Nanobody design against a YbaB/EbfC family protein

The target is a nucleoid-associated protein of the YbaB/EbfC family from the Parcubacteria group.

Target sequence: MFNKLKQFKDLRDQAKKIQKQMEDEILEVAKDGIRIKINGANEILELDIEDRLLKEKERLILAIKKVFKDAVHEVQKKMAKRMMGSDINFDALKKLGL

Starting nanobody, numbered sequentially along the chain: EVQLQASGGGLVQAGGSLRLSCAASGRTSRIYLAAWFRQAPGKEREFVTAIRLDDGFTSYTDSVKGRFTISRDNAKNTVYLEMNSLKPEDTAVYYCATSTKETDFILFSANKYDYWGQGTQVTVSS

Structure prediction before any mutation:
Amino acid sequence: MFNKLKQFKDLRDQAKKIQKQMEDEILEVAKDGIRIKINGANEILELDIEDRLLKEKERLILAIKKVFKDAVHEVQKKMAKRMMGSDINFDALKKLGL
Amino acid sequence: EVQLQASGGGLVQAGGSLRLSCAASGRTSRIYLAAWFRQAPGKEREFVTAIRLDDGFTSYTDSVKGRFTISRDNAKNTVYLEMNSLKPEDTAVYYCATSTKETDFILFSANKYDYWGQGTQVTVSS
């Protein structure tokens, strides 16, 4: 019983550490009339749209999609490099759905 | 090779103001980002603000928005941090840092910055 509780607690503690590492990897970009700030959990923390873009619906939609895609790609690239240099058990993460 | 010298720290009462300077020397033409980080005793170094040097785009951590302003003087290779409405929670050693890697992104993680200054102490008394 105690060995199973310790194993579960260790996995939970590792998952919490990885969640915090994801949330601590933050970037911000201003491009194509869009300002976006996101973290490594792919959460949009801030979004701002230049006023002149509000009059150009199709251009606005394309800019949001492109800037978000670029930001996610960059933050996930930085997350991948950070995790390669850490003691994180990637197999345990997959079992937890992270 | 880039050398950074931070200065302008000191003791100030809550509600007061300070202006920090970070002077860069060496191969400064390759600097794309300049940032301020701070570290309170017993805490991890945390991002405060940064500026993209080519166009002046700035980013701030939430706790300093509206109170702190980062600015640059590219001719003097110097970045400034104007701190207003200071709180005891702002007490820390303030470090300037730079990145020589070209990027559109302002990065909040300290390990993304290549060169670091020695730091300057800011103490805010209640």

All structures and binding outcomes described here are computed rather than measured.

1. The nanobody mutations F57I, I106R and K112Y together are predicted to weaken binding. In the starting design, F57 of CDR2 lies against target E28, V29, A30 and R35. In CDR3, I106 forms a main-chain hydrogen bond with target E28, and K112 rests on target K78. The mutant cannot be placed reliably, so the cause is unresolved, and the starting design remains the template.

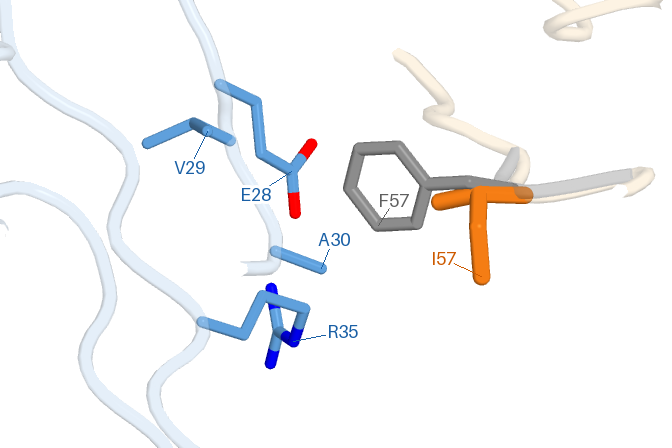
F57I near target E28, V29, A30 and R35, overlaid on the template's pose, with the old side chain gray, the new one orange and target residues blue. Each close-up shows one of several predicted models, with close polar atoms joined by dashes; the text counts only contacts that most of the models share.

2. With F108Y in CDR3, predicted affinity increases. Tyrosine keeps the phenylalanine's packing and main-chain hydrogen bond with target I26, while packing against target K37 gives way to a hydrogen bond. The added hydroxyl probably suits a site where a hydrophobic strand residue borders a lysine amine. This mutant becomes the template.

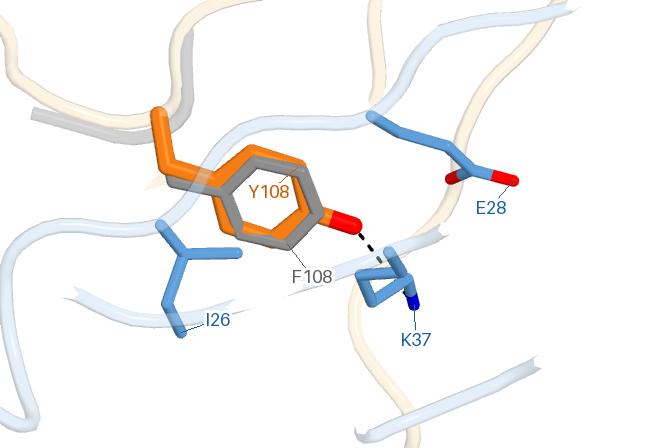
F108Y with target I26, E28 and K37.

3. The CDR3 pair F105Y and L107Y comes out ahead in the prediction. Y105 still covers target L27, V29, A71 and E74, and now hydrogen-bonds to the backbone of D70. Where L107 touched only target L27, Y107 also reaches the helix at E74 and K78, hydrogen-bonding to E74. These gains appear to outweigh the loss of two links to target K37, a backbone hydrogen bond from framework Y60 and a salt bridge from D62. Both tyrosines enter the template, though their separate contributions are unknown.

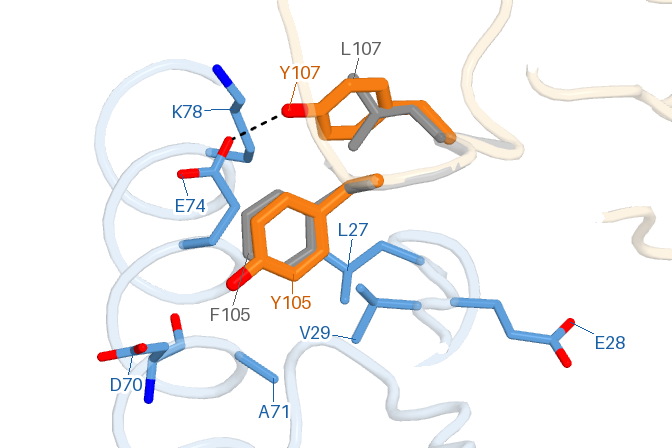
F105Y and L107Y with target L27, E28, V29, D70, A71, E74 and K78.

4. F57M scores far below the template. The nanobody shifts to a different pose, in which methionine touches target K31 instead of the patch formed by E28, V29, A30 and R35. A flat, rigid ring probably seats CDR2 on these strands in a way a flexible chain cannot. F57 is retained.

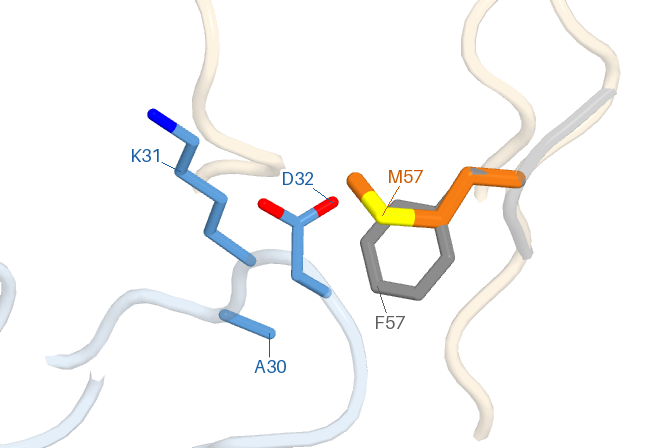
F57M with target A30, K31 and D32, the template overlaid on the mutant's pose.

5. S109K, in CDR3, is predicted to weaken binding greatly and is dropped. The serine hydrogen-bonds to E25 in a target loop. Lysine might seem a natural partner for that glutamate, but no dependable pose emerges. The long, charged chain may simply not fit here.

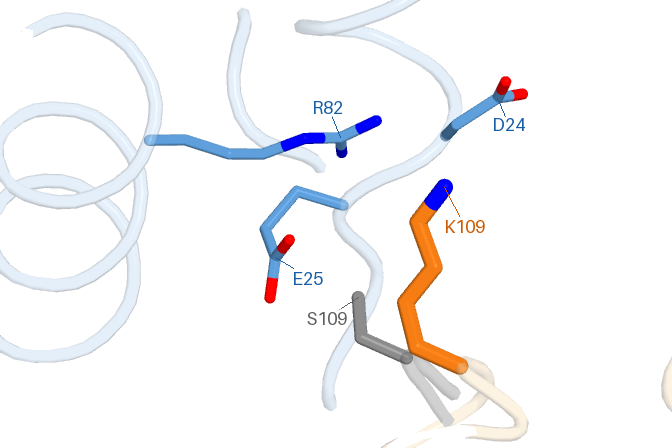
S109K with target D24, E25 and R82.

6. Predicted affinity falls sharply with S59I, Y107A and Y108F, and the template stands. The mutations remove side chains that hydrogen-bond to target E28, E74 and K37, respectively, along with the ring that covers target L27 and K78. The mutant's placement is uncertain, and although the combined losses are a plausible cause, none can be singled out.

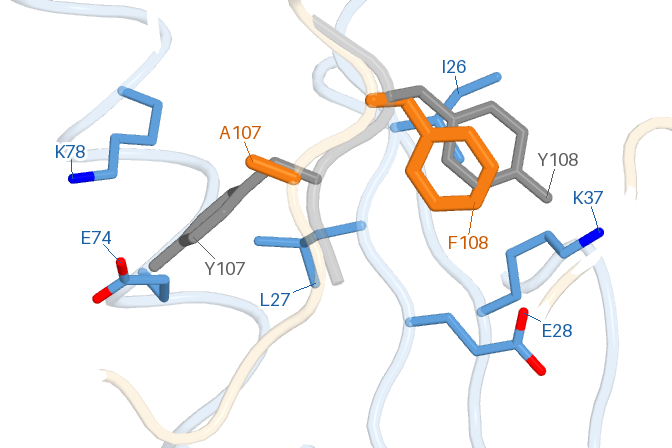
Y108F and Y107A near target I26, L27, E28, K37, E74 and K78, overlaid on the template's pose.

7. The mutant carrying Y108R, S109G and K112Y comes out far behind in the prediction. R108 keeps the contacts with target I26 and gains a salt bridge to E28, but puts a positive charge beside K37, where tyrosine made a hydrogen bond. G109 gives up its bond to target E25, while Y112 gains one and packs against E25 and K78. Repulsion from K37 may contribute, though it is not tested alone. None of the mutations is kept.

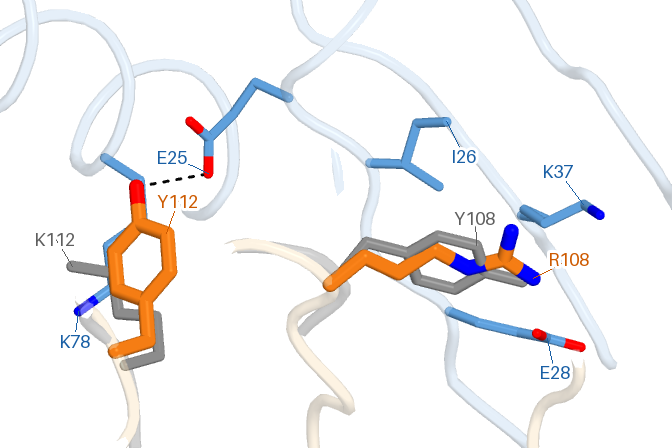
Y108R and K112Y with target E25, I26, E28, K37 and K78.

8. R52I, F57Y and I106A together score far below the template and are discarded. The original residues hold the target's E28–A30 strand, R52 by a hydrogen bond to the A30 backbone, F57 by packing and I106 through its main chain. In the mutant's altered pose, I52 and Y57 lie against target K81 and M84, Y57 also meets G85, and A106 only grazes L98. These contacts seem a poor substitute for the strand.

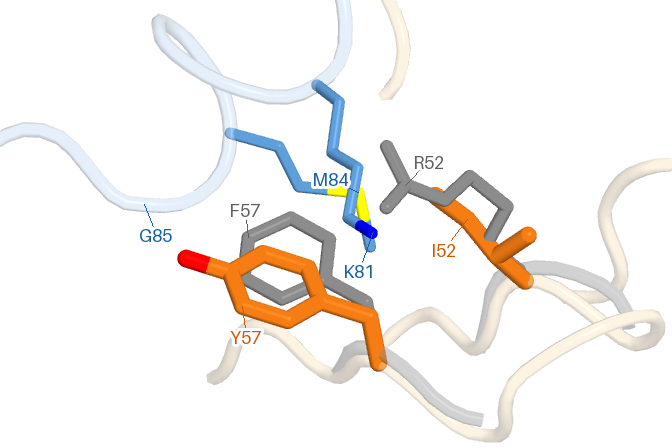
F57Y and R52I with target K81, M84 and G85, the template overlaid on the mutant's pose.

9. Combining F57W, S59R and Y105P brings a large decrease in predicted affinity, leaving the template unchanged. No reliable complex is obtained, so explanations are tentative. Tryptophan enlarges the ring beside target A30, arginine replaces a small hydrogen-bond partner of target E28, and proline removes the ring spanning target V29 and A71 while constraining the CDR3 backbone.

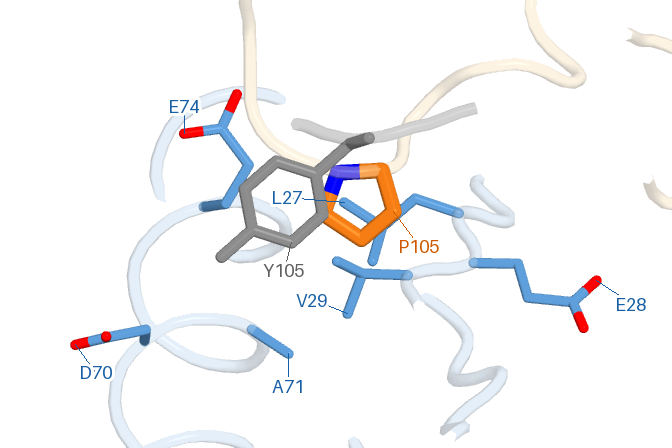
Y105P near target L27, E28, V29, D70, A71 and E74, overlaid on the template's pose.

10. F57L, Y105W and Y107N are jointly predicted to weaken binding severely and are not adopted. The model finds no convincing pose. Leucine lacks the flat face that F57 presents to the target strands, tryptophan lacks the hydroxyl available to target D70, and asparagine is probably too short to span target L27, E74 and K78. Any of these could matter.

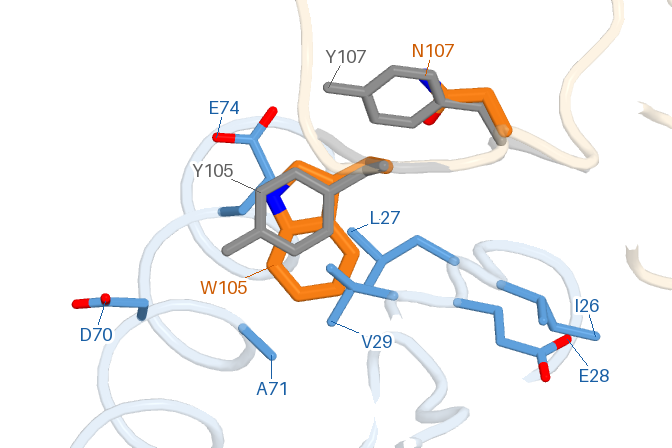
Y105W and Y107N near target I26, L27, E28, V29, D70, A71 and E74, overlaid on the template's pose.

11. With F57V, Y107T and Y108K, the nanobody falls far behind in the prediction, and the template is kept. Three rings that cover target V29, L27 and I26, respectively, disappear at once, and the mutant has no well-defined position on the target. Lost packing is a likely cause, perhaps compounded by placing lysine near target K37.

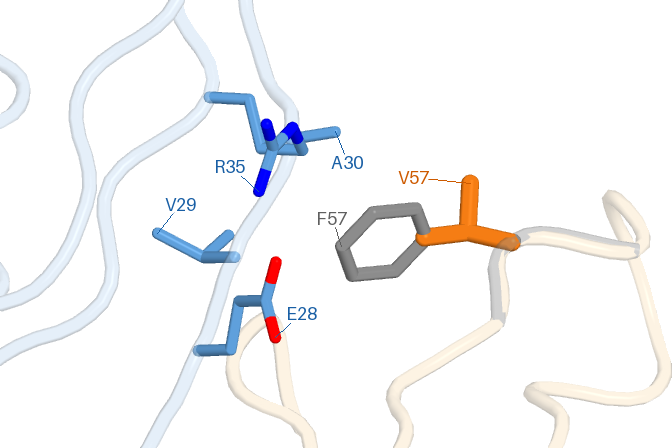
F57V near target E28, V29, A30 and R35, overlaid on the template's pose.

12. Y105F, Y108F and K112Y leave predicted affinity about unchanged. The pose, however, differs. F108 moves its main-chain bond from target I26 to E28 and occupies the patch that F57 covers in the template. F105 loses the hydrogen bond to target D70 and packs on V29, K31, D70 and A71, while Y112 adds a hydrogen bond to target K78. An alternative fit along the strand apparently compensates for the missing hydroxyls, but the template is not replaced.

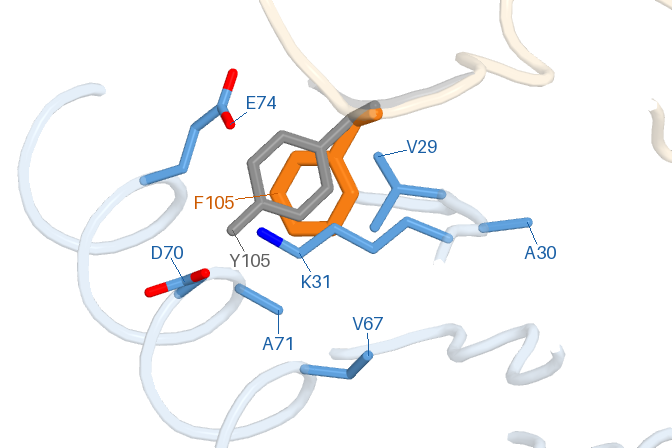
Y105F with target V29, A30, K31, V67, D70, A71 and E74, the template overlaid on the mutant's pose.

13. The CDR3 mutations S109G, N111E and K112S are predicted to strengthen binding. S112 hydrogen-bonds to target K78, against which K112 only packed, and removing a positive charge beside that lysine may help. The other contacts do not explain the gain: G109 loses the bond to target E25, and E111 brings a like charge near E25 where asparagine had no lasting contact. All three pass into the template as a group.

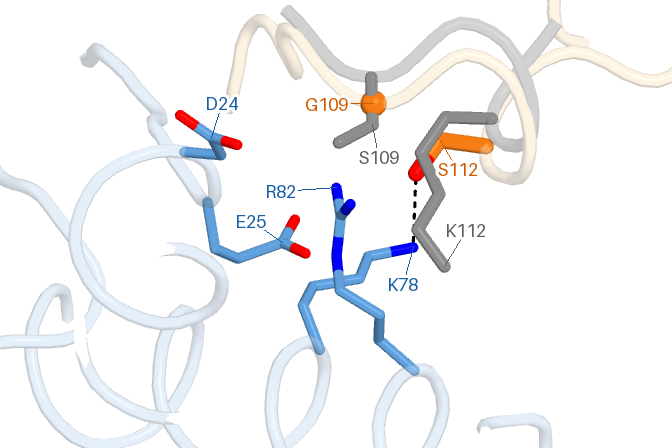
K112S and S109G with target D24, E25, K78 and R82.

14. The mutant with T58I, I106L and Y107T scores far below the new template and is set aside. I58 loses the threonine's marginal contact with target E28, and neighbouring S59 no longer packs there, although L106 preserves the main-chain bond to E28. T107 touches only target K78, giving up L27 and the hydrogen bond to E74. That is the most visible loss, but the other mutations may share the cost.

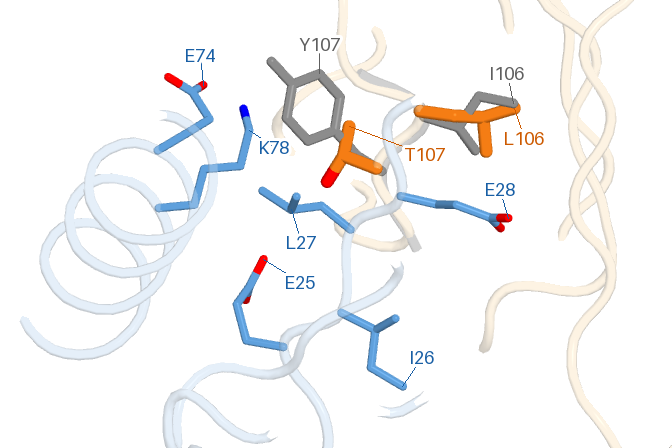
Y107T and I106L with target E25, I26, L27, E28, E74 and K78.

15. Predicted affinity decreases with R52W in CDR2. Arginine donates a hydrogen bond to the backbone of target A30, whereas tryptophan makes no persistent contact. A long, flexible donor seems better able to reach the strand than a bulky ring, and R52 stays.

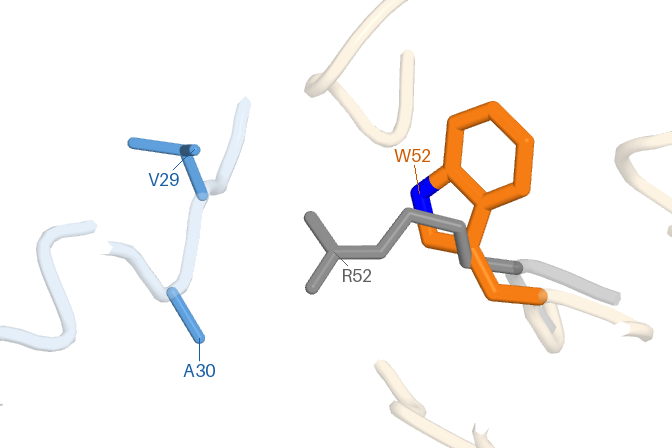
R52W with target V29 and A30.

16. I106H comes out far behind in the prediction and is not kept. The main-chain bond to target E28 survives, but S59 loses its packing on E28 and Y108 its hydrogen bond to target K37. The isoleucine side chain may therefore act indirectly, supporting the arrangement of the surrounding loops.

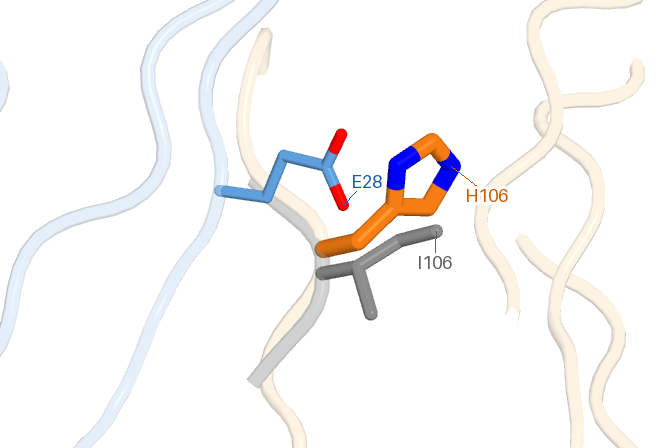
I106H with target E28.

The best design is mutant 13, which carries F105Y, L107Y, F108Y, S109G, N111E and K112S. It scores far above the starting nanobody in predicted binding, and its interface is modelled with confidence.

Final sequence: EVQLQASGGGLVQAGGSLRLSCAASGRTSRIYLAAWFRQAPGKEREFVTAIRLDDGFTSYTDSVKGRFTISRDNAKNTVYLEMNSLKPEDTAVYYCATSTKETDYIYYGAESYDYWGQGTQVTVSS

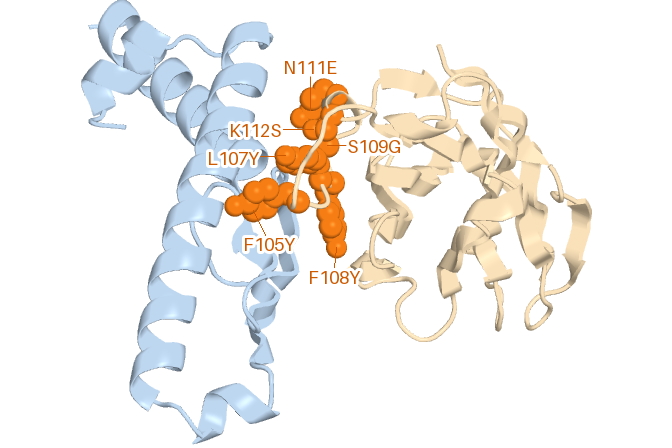
The whole final complex, with the target pale blue, the nanobody pale orange and side chains that differ from the start shown as orange spheres.

The predictions favor a binder whose CDR3 backbone pairs with the target strand at I26 and E28, through nanobody positions 108 and 106, with isoleucine retained at 106. They favor tyrosines at 105, 107 and 108, whose rings cover the hydrophobic target residues I26, L27, V29 and A71 while hydrogen-bonding to the D70 backbone, E74 and K37. In CDR2, the preferred residues are phenylalanine at 57 over the target strands, arginine at 52 reaching the target A30 backbone, and serine at 59 beside target E28. Salt bridges from nanobody D104 to target K31 and from nanobody K65 to target E46 persist from the start. Small residues at 109 and 112 are favored as part of a group with E111.

The changes to avoid, on these predictions, are methionine at 57, tryptophan at 52, histidine at 106 and lysine at 109. Short side chains at 107 and positive charges at 108 also fare poorly, though they appear only alongside other mutations.